# Side-chain replacements in a nanobody against a BrnT family toxin

The target was a bacterial toxin of the BrnT family.

Target sequence: MKIECNPAKDKINQKKHGISLAAAAGMDWSRATIIQDERYDYGEDRYWVVDYIDNGKRLYILACTMQGQIIRAISLRKANKREVKRYGKQD

Starting nanobody, numbered sequentially along the chain: QVQLAESGGGLVQPGGSLRLSCSASGGVSEILVMGWYRQAPGKQRELVASIWDLRMVITNYADSVKGRFTISRDNVEKRVYLEMNNLKPEDTAVYYCNANDLYGSYWGQGTQVTVSS

Co-folded model of the target and the binder:
Amino acid sequence: MKIECNPAKDKINQKKHGISLAAAAGMDWSRATIIQDERYDYGEDRYWVVDYIDNGKRLYILACTMQGQIIRAISLRKANKREVKRYGKQD
Amino acid sequence: QVQLAESGGGLVQPGGSLRLSCSASGGVSEILVMGWYRQAPGKQRELVASIWDLRMVITNYADSVKGRFTISRDNVEKRVYLEMNNLKPEDTAVYYCNANDLYGSYWGQGTQVTVSS
Repeated sequence: MKIECNPAKDKINQKKHGISLAAAAGMDWSRATIIQDERYDYGEDRYWVVDYIDNGKRLYILACTMQGQIIRAISLRKANKREVKRYGKQD
Repeated sequence: QVQLAESGGGLVQPGGSLRLSCSASGGVSEILVMGWYRQAPGKQRELVASIWDLRMVITNYADSVKGRFTISRDNVEKRVYLEMNNLKPEDTAVYYCNANDLYGSYWGQGTQVTVSS
């Protein structure tokens, strides 16, 4: 698979959240929690991917699309307290 | 080394059906997505259908094949199928199997599908 990042969106993500969209490559994609984002009609299927990055201790939320062999990263941020409670599990 | 083998192409009349099969062999433990692309003469290769094997199954279809084509996967056998129904002349193309792991993209050699009277 390939992770694609629009350079303009990556700049926005770095200003807003302090992290590059490219960091999503460090998720464990075979075991990440994936949730379809149905909050709005985006005109495309959107997903949240919830996982740790590079075997770290911090949980992240990636908003993305998945088309063909491409994951298109939209935003990447640290999980908030409620999200950590709900999705943060370490086996 | 992942190796892909396609089968099931051929000549069929408009309105007919074909089933394409693709098997993956070699270092295949972490394939995340498999799919089918097609290329007609003089056109660019386009996605037909994909199936992601994550903690949920996610499928995508080109608009031109929705409702006519169905992708499915056999996780045990590492196979992907494309059931093609109500075939039209515009479906004529070489169909390529594609598989991806975290690091690479792998392609089959292609199978010809021809829809003609």

All structures were predictions, and the effect of each change on binding was computed rather than measured.

## Trial 1: S50T and I58Y

The replacements S50T and I58Y, both in the nanobody's CDR2, were together predicted to be damaging. Threonine added a methyl branch beside the hydroxyl, and tyrosine put a large aromatic ring in place of an aliphatic side chain. Neither the variant nor the starting design could be placed reliably on the toxin, so no contact explained the result. The starting design remained the parent, the best design so far and the basis for the next trial.

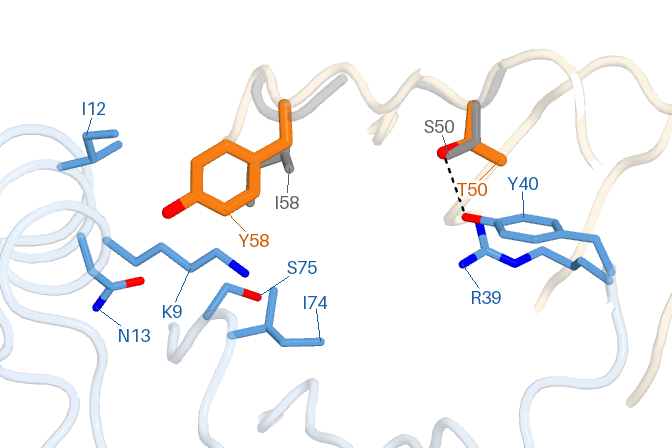
I58Y and S50T with target residues including R39, Y40 and I74, the old binder laid onto the new pose; old side chains are gray, new ones orange and target residues blue. In every panel, a dashed line is a polar contact in that particular model; a bond that most other predictions lack is treated as absent in the text.

## Trial 2: G104E

G104E, in CDR3, was predicted to be tolerated, ranking about level with the parent. Glutamate introduced a negative charge and restricted the backbone more than glycine had. The binding orientation was uncertain with either residue, and the replacement was not kept.

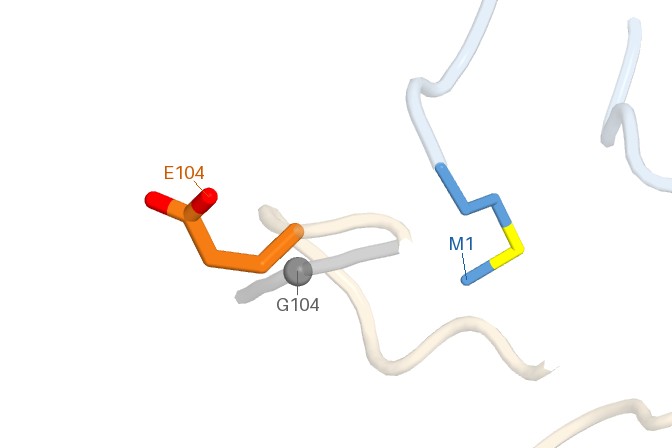
G104E with target M1.

## Trial 3: I58M, N100L and L102V

Combining I58M in CDR2 with N100L and L102V in CDR3 gave a variant that ranked worse. Position 58 became more flexible, position 100 lost a hydrogen-bonding amide, and position 102 became shorter. With no dependable model of the complex, the loss could not be traced to any of them, and all three were discarded.

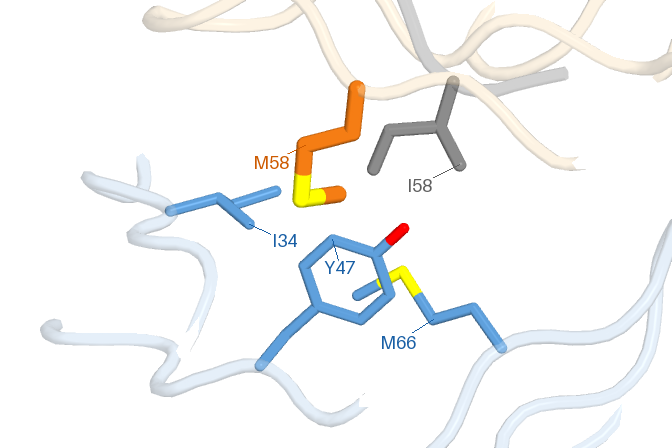
I58M with target I34, Y47 and M66.

## Trial 4: S50L and W52M

With S50L and W52M in CDR2, the nanobody was less likely to bind, by the model. A small hydroxyl side chain had become a larger hydrophobic one, and a rigid indole had become a flexible thioether. The placement was still too uncertain to show which mattered. The parent was retained.

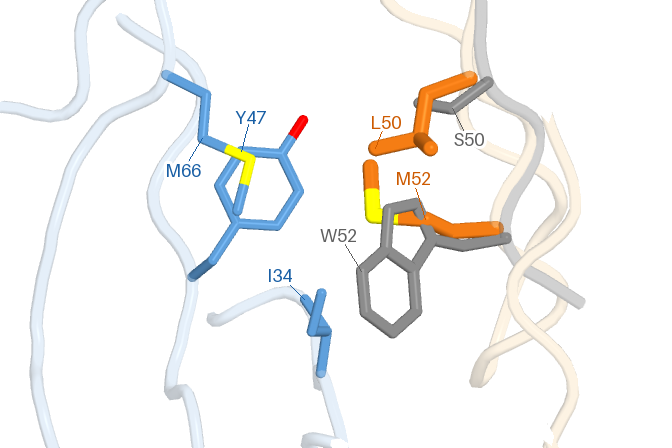
W52M and S50L with target I34, Y47 and M66, the old binder laid onto the new pose.

## Trial 5: D101T

The single CDR3 replacement D101T was predicted to be damaging. It exchanged a carboxylate for a neutral, β-branched side chain. No trustworthy contacts were available for either residue, but removing this charge was evidently not enough to help the starting design, which stayed the parent.

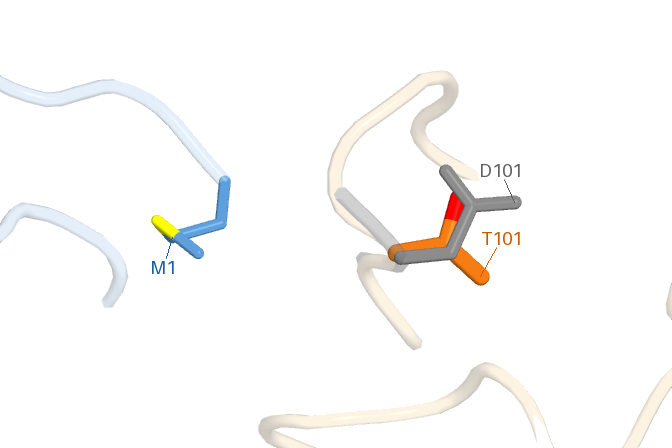
D101T with target M1.

## Trial 6: S50R

S50R ranked worse than the parent and was dropped. Arginine brought length and positive charge to a CDR2 position that had held a short, neutral residue. Either property might have been responsible, as the model offered no settled interface in which to distinguish them.

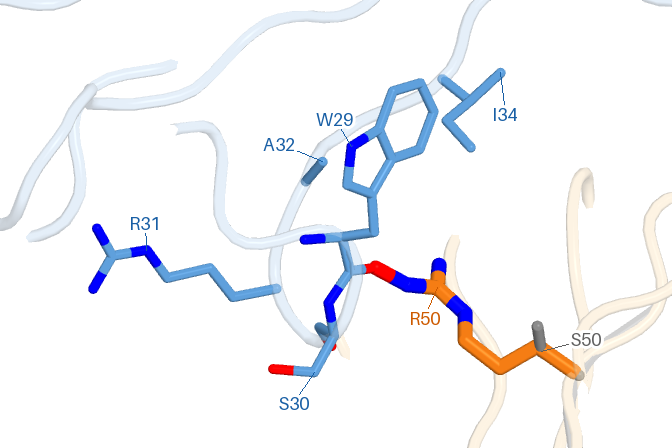
S50R with target W29, S30, R31, A32 and I34, the old binder laid onto the new pose.

## Trial 7: N100M and D101E

The neighboring CDR3 replacements N100M and D101E made binding less likely, by the model. Methionine removed the polar amide at position 100, while glutamate held the negative charge at position 101 farther from the backbone. Contacts remained unresolved, and neither replacement was carried forward.

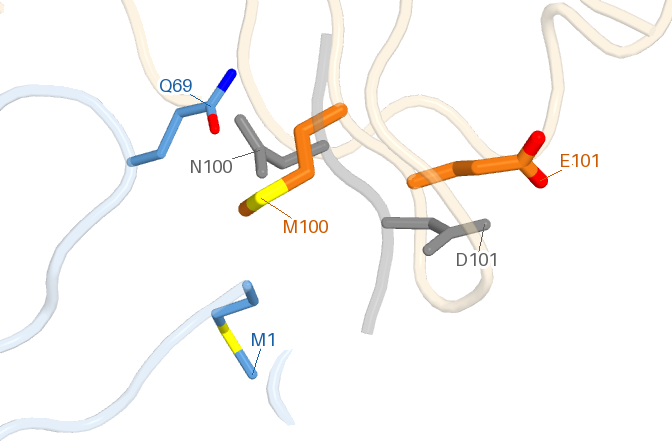
N100M and D101E with target M1 and Q69.

## Trial 8: L102F

For L102F, in CDR3, the predicted effect was damaging. Phenylalanine preserved the hydrophobic character of leucine but was larger and flatter. A poorer fit of the ring was possible, although no reliable complex was available to support that idea. The parent kept its leucine.

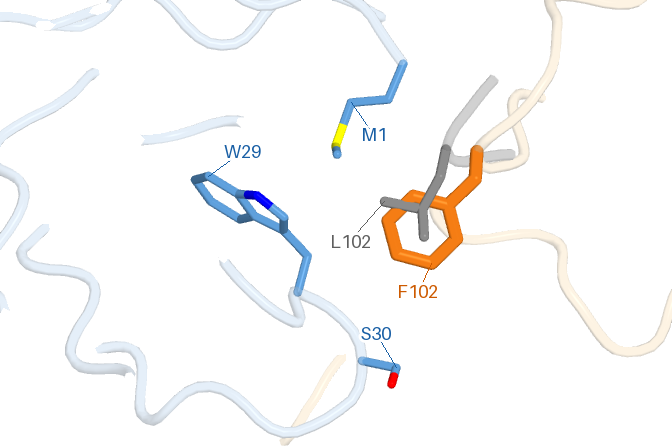
L102F with target M1, W29 and S30.

## Trial 9: D101E

Tested alone, D101E ranked worse and was rejected. The CDR3 side chain gained one methylene group without changing its charge. Both lengthening this aspartate and neutralizing it had now been unfavorable in the starting design, for reasons the uncertain models did not reveal.

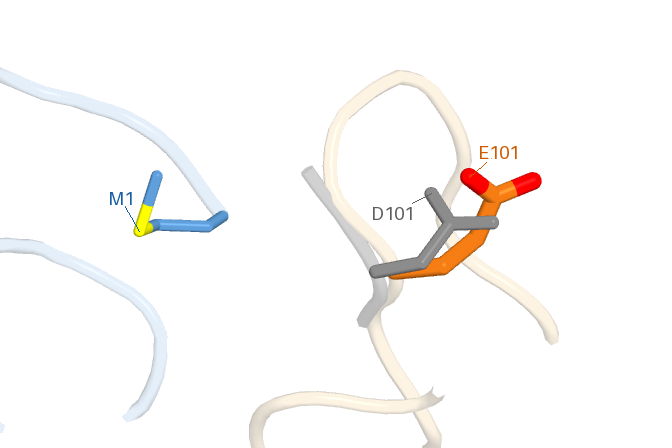
D101E with target M1.

## Trial 10: S50P and N100D

S50P in CDR2, paired with N100D in CDR3, was predicted to be damaging. Proline constrained the backbone and removed its amide hydrogen, while aspartate placed a second negative charge beside the binder's D101. Either could have been costly, but there was no credible binding geometry to examine. The parent was unchanged.

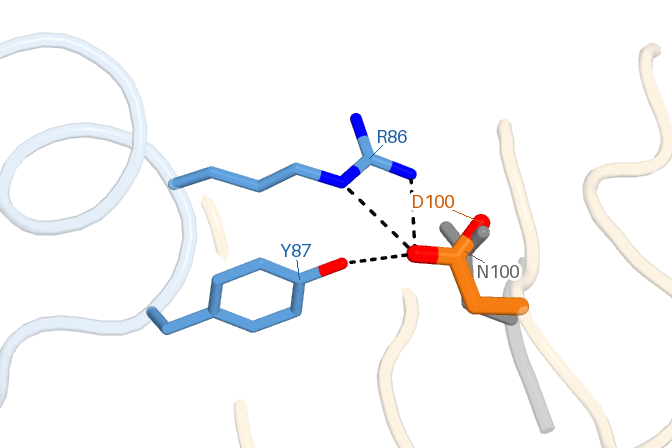
N100D with target R86 and Y87, the old binder laid onto the new pose.

## Trial 11: S105T

The CDR3 replacement S105T left the nanobody less likely to bind, by the model. It kept the hydroxyl and added only a methyl group. Without a defined interface, the cost of this conservative change went unexplained, and serine was retained.

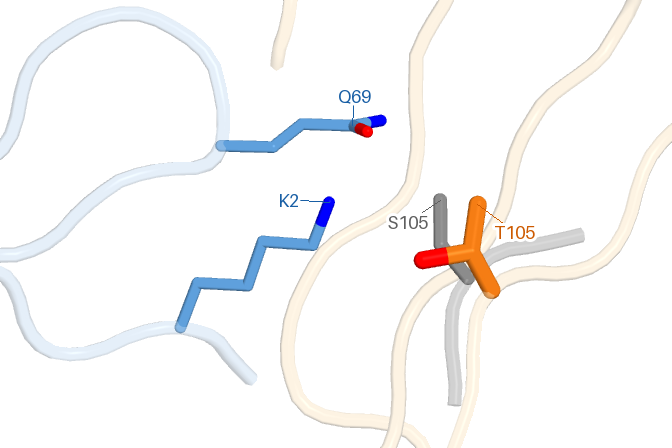
S105T with target K2 and Q69.

## Trial 12: V33A, M34V and D101T

V33A and M34V in CDR1, together with D101T in CDR3, were predicted to be advantageous. Where the parent had lacked a reliable orientation, the variant made identifiable contacts. The binder's T101 formed a backbone-to-backbone hydrogen bond with M1 at the toxin's N terminus, and its A33 and V34 lay in slight contact with Q69 in a target loop.

D101T alone had ranked worse, so any benefit from it depended on the accompanying replacements. The smaller CDR1 side chains may have let the loops settle against the toxin, but their separate contributions were unknown. The variant became the parent, with all three replacements.

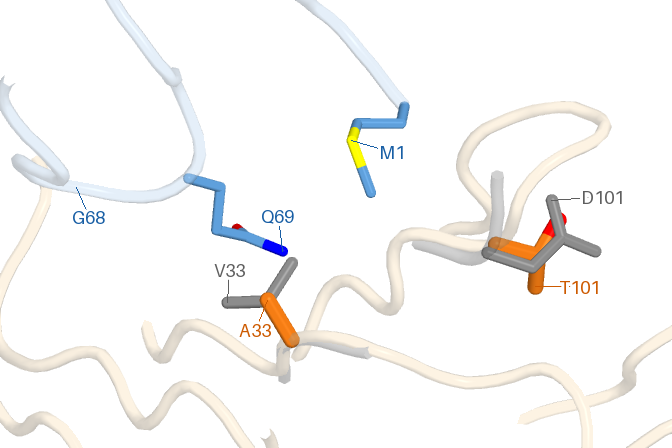
V33A and D101T with target M1, G68 and Q69.

## Trial 13: A33P and V34A

With A33P and V34A in CDR1, the modelled interface deteriorated sharply. The parent's residues had only grazed target Q69, yet the variant no longer had a reliable placement at all. Such light contacts seemed unlikely to account for so large a loss. More plausibly, proline distorted the backbone, or alanine at position 34, which usually points into a nanobody's core, left the loop poorly supported. The parent kept A33 and V34.

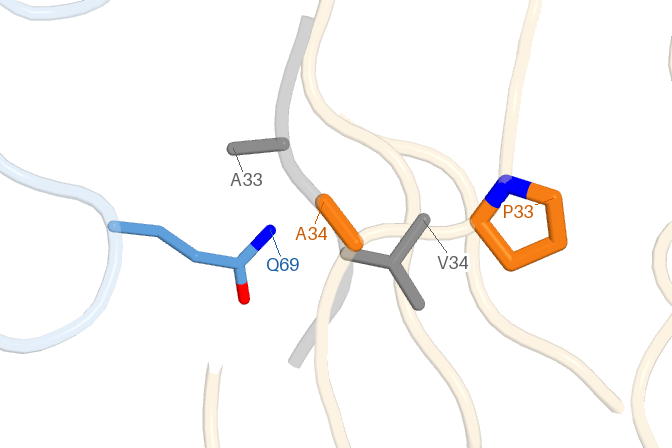
A33P and V34A with target Q69, the variant laid onto the earlier design's pose.

## Trial 14: D53L and N100S

The combination of D53L in CDR2 and N100S in CDR3 ranked far better. The binder's N100 had packed against target Q69 and hydrogen-bonded to it, including to its backbone. S100 retained a hydrogen bond to Q69 but gave up the packing and the backbone bond. Position 53 made no consistent target contact as either aspartate or leucine. Elsewhere, the binder's M56 came to rest against target I35.

The local contacts did not explain so large a gain. Serine may have allowed a closer approach while remaining polar, or removing the aspartate may have favored a better CDR2 conformation. Neither replacement was tested alone, and both passed into the new parent.

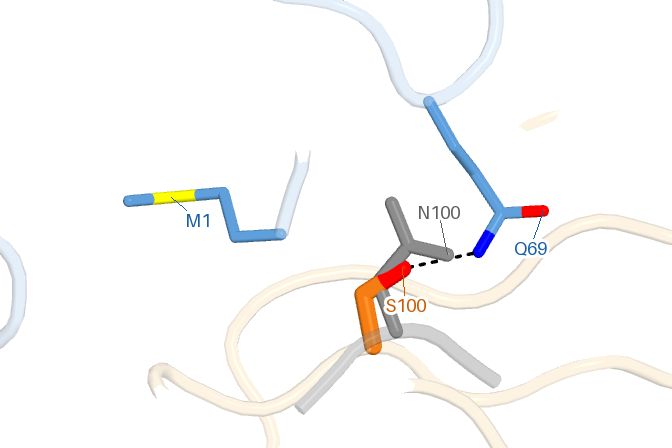
N100S with target M1 and Q69.

## Trial 15: E30A and W52M

E30A in CDR1 and W52M in CDR2 were jointly predicted to be tolerated, with little change in rank. The binder's E30 had only brushed target S30, and alanine made no persistent contact. W52 had packed against target M1, M66, Q69, I70 and I71 and hydrogen-bonded to the backbone of G68. Methionine preserved most of that packing but lost M1 and the hydrogen bond.

Other contacts shifted too. The binder's A33 packed against target Q69, and its S100 bonded to the backbone of target M1. Meanwhile, the backbone hydrogen bond from binder G35 to Q69 disappeared, as did the packing of binder Y37 on Q69 and binder M56 on I35. These gains and losses may have balanced, and the parent was retained.

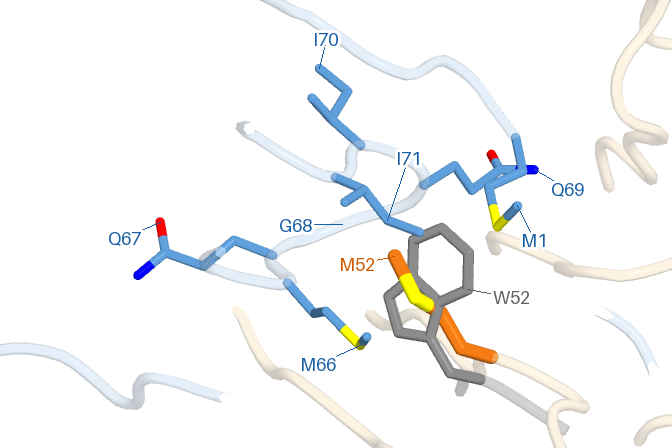
W52M with target M1 and residues M66 through I71.

## Trial 16: W52F

The modelled interface improved with the single CDR2 replacement W52F. Phenylalanine could not make tryptophan's hydrogen bond to the backbone of target G68. However, it kept the packing against M1, M66, Q69, I70 and I71 and extended it to Q67 and G68. The smaller ring probably fitted this turn and its flanking strands more closely.

The surrounding contacts rearranged as in trial 15: binder A33 and S100 gained the same interactions, and G35, Y37 and M56 lost the same ones. In addition, binder L102 now packed against target M1. Compared with methionine, phenylalanine covered more of the site, suggesting that a compact aromatic surface mattered more than the indole's hydrogen bond. W52F was carried into the parent.

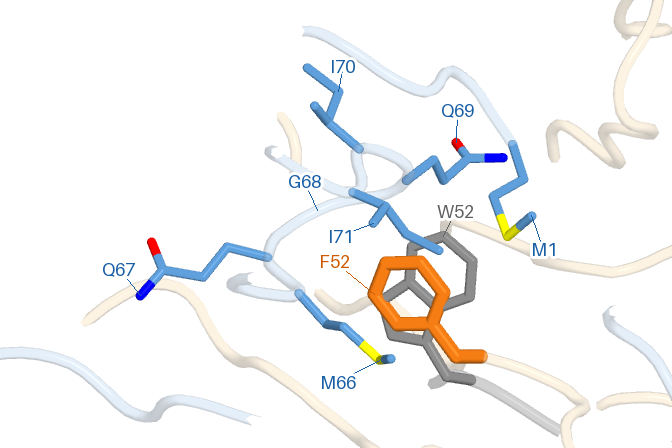
W52F with target M1 and residues M66 through I71.

## Trial 17: L54M and I58K

L54M and I58K, both in CDR2, were together predicted to be damaging. The binder's L54 had packed against target W29, I34 and M66, and methionine kept these contacts while also reaching M1. The binder's I58 had lain against target Y47 and M66. Lysine kept Y47 and formed a salt bridge with target D45, against which it also packed, but lost M66.

The added contacts therefore brought no net benefit. An exposed salt bridge may have been poor compensation for hydrophobic packing, although the greater flexibility of methionine could also have contributed. Neither replacement was kept.

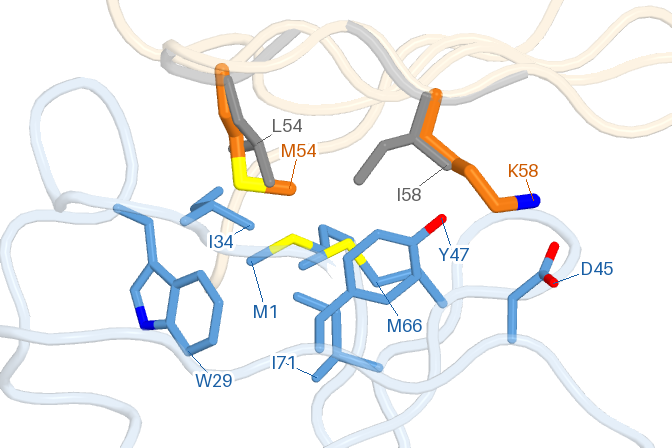
L54M and I58K with target M1, W29, I34, D45, Y47, M66 and I71.

## The best design and what the target favored

The best design was the variant from trial 16, carrying V33A, M34V, W52F, D53L, N100S and D101T. It ranked far better than the starting nanobody, and its interface was predicted with confidence.

Final sequence: QVQLAESGGGLVQPGGSLRLSCSASGGVSEILAVGWYRQAPGKQRELVASIFLLRMVITNYADSVKGRFTISRDNVEKRVYLEMNNLKPEDTAVYYCNASTLYGSYWGQGTQVTVSS

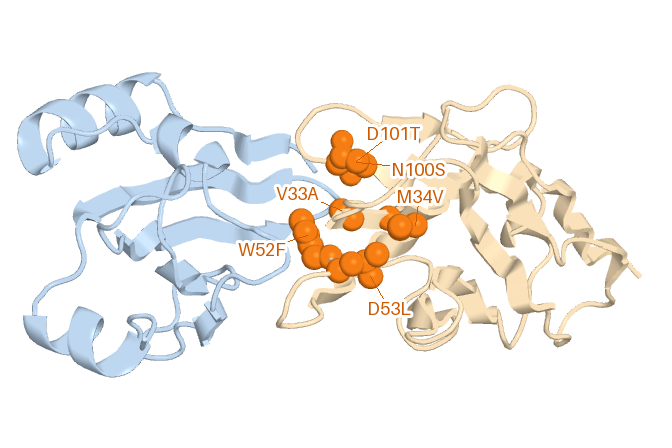
The whole final complex, with the target pale blue, the binder pale orange and side chains that differ from the start as orange spheres.

The predictions favored hydrophobic coverage of the toxin's strands and adjoining loops. A compact aromatic at binder position 52 covered target M1 and M66 through I71. Beside it, binder L54, M56 and I58 shared the patch formed by target W29, I34, Y47 and M66. Binder L32 and L102 both packed against target M1 and W29, with L102 also reaching I3.

Target Q69 and nearby backbone groups called for neutral polar partners. Binder Y37, N98 and S100 hydrogen-bonded to Q69, while the small A33 packed against it. Binder S100 and the backbone of T101 held the backbone of target M1, and binder S50 bonded to that of G68. Binder R55 added hydrogen bonds to target T33 and the backbone of R31. Binder E30 remained near the like-charged target D28, although the variant that removed it ranked no better.

The predictions disfavored proline at binder position 33 combined with alanine at 34, and lysine at 58 combined with methionine at 54. Every variant that replaced S50, changed the size of L102 or made position 100 hydrophobic or acidic also ranked worse, though these comparisons lacked reliable structures and often involved several replacements. Overall, the models favored small side chains at positions 33, 50 and 100, a valine at 34, a phenylalanine at 52 and aliphatic packing at 54, 58 and 102.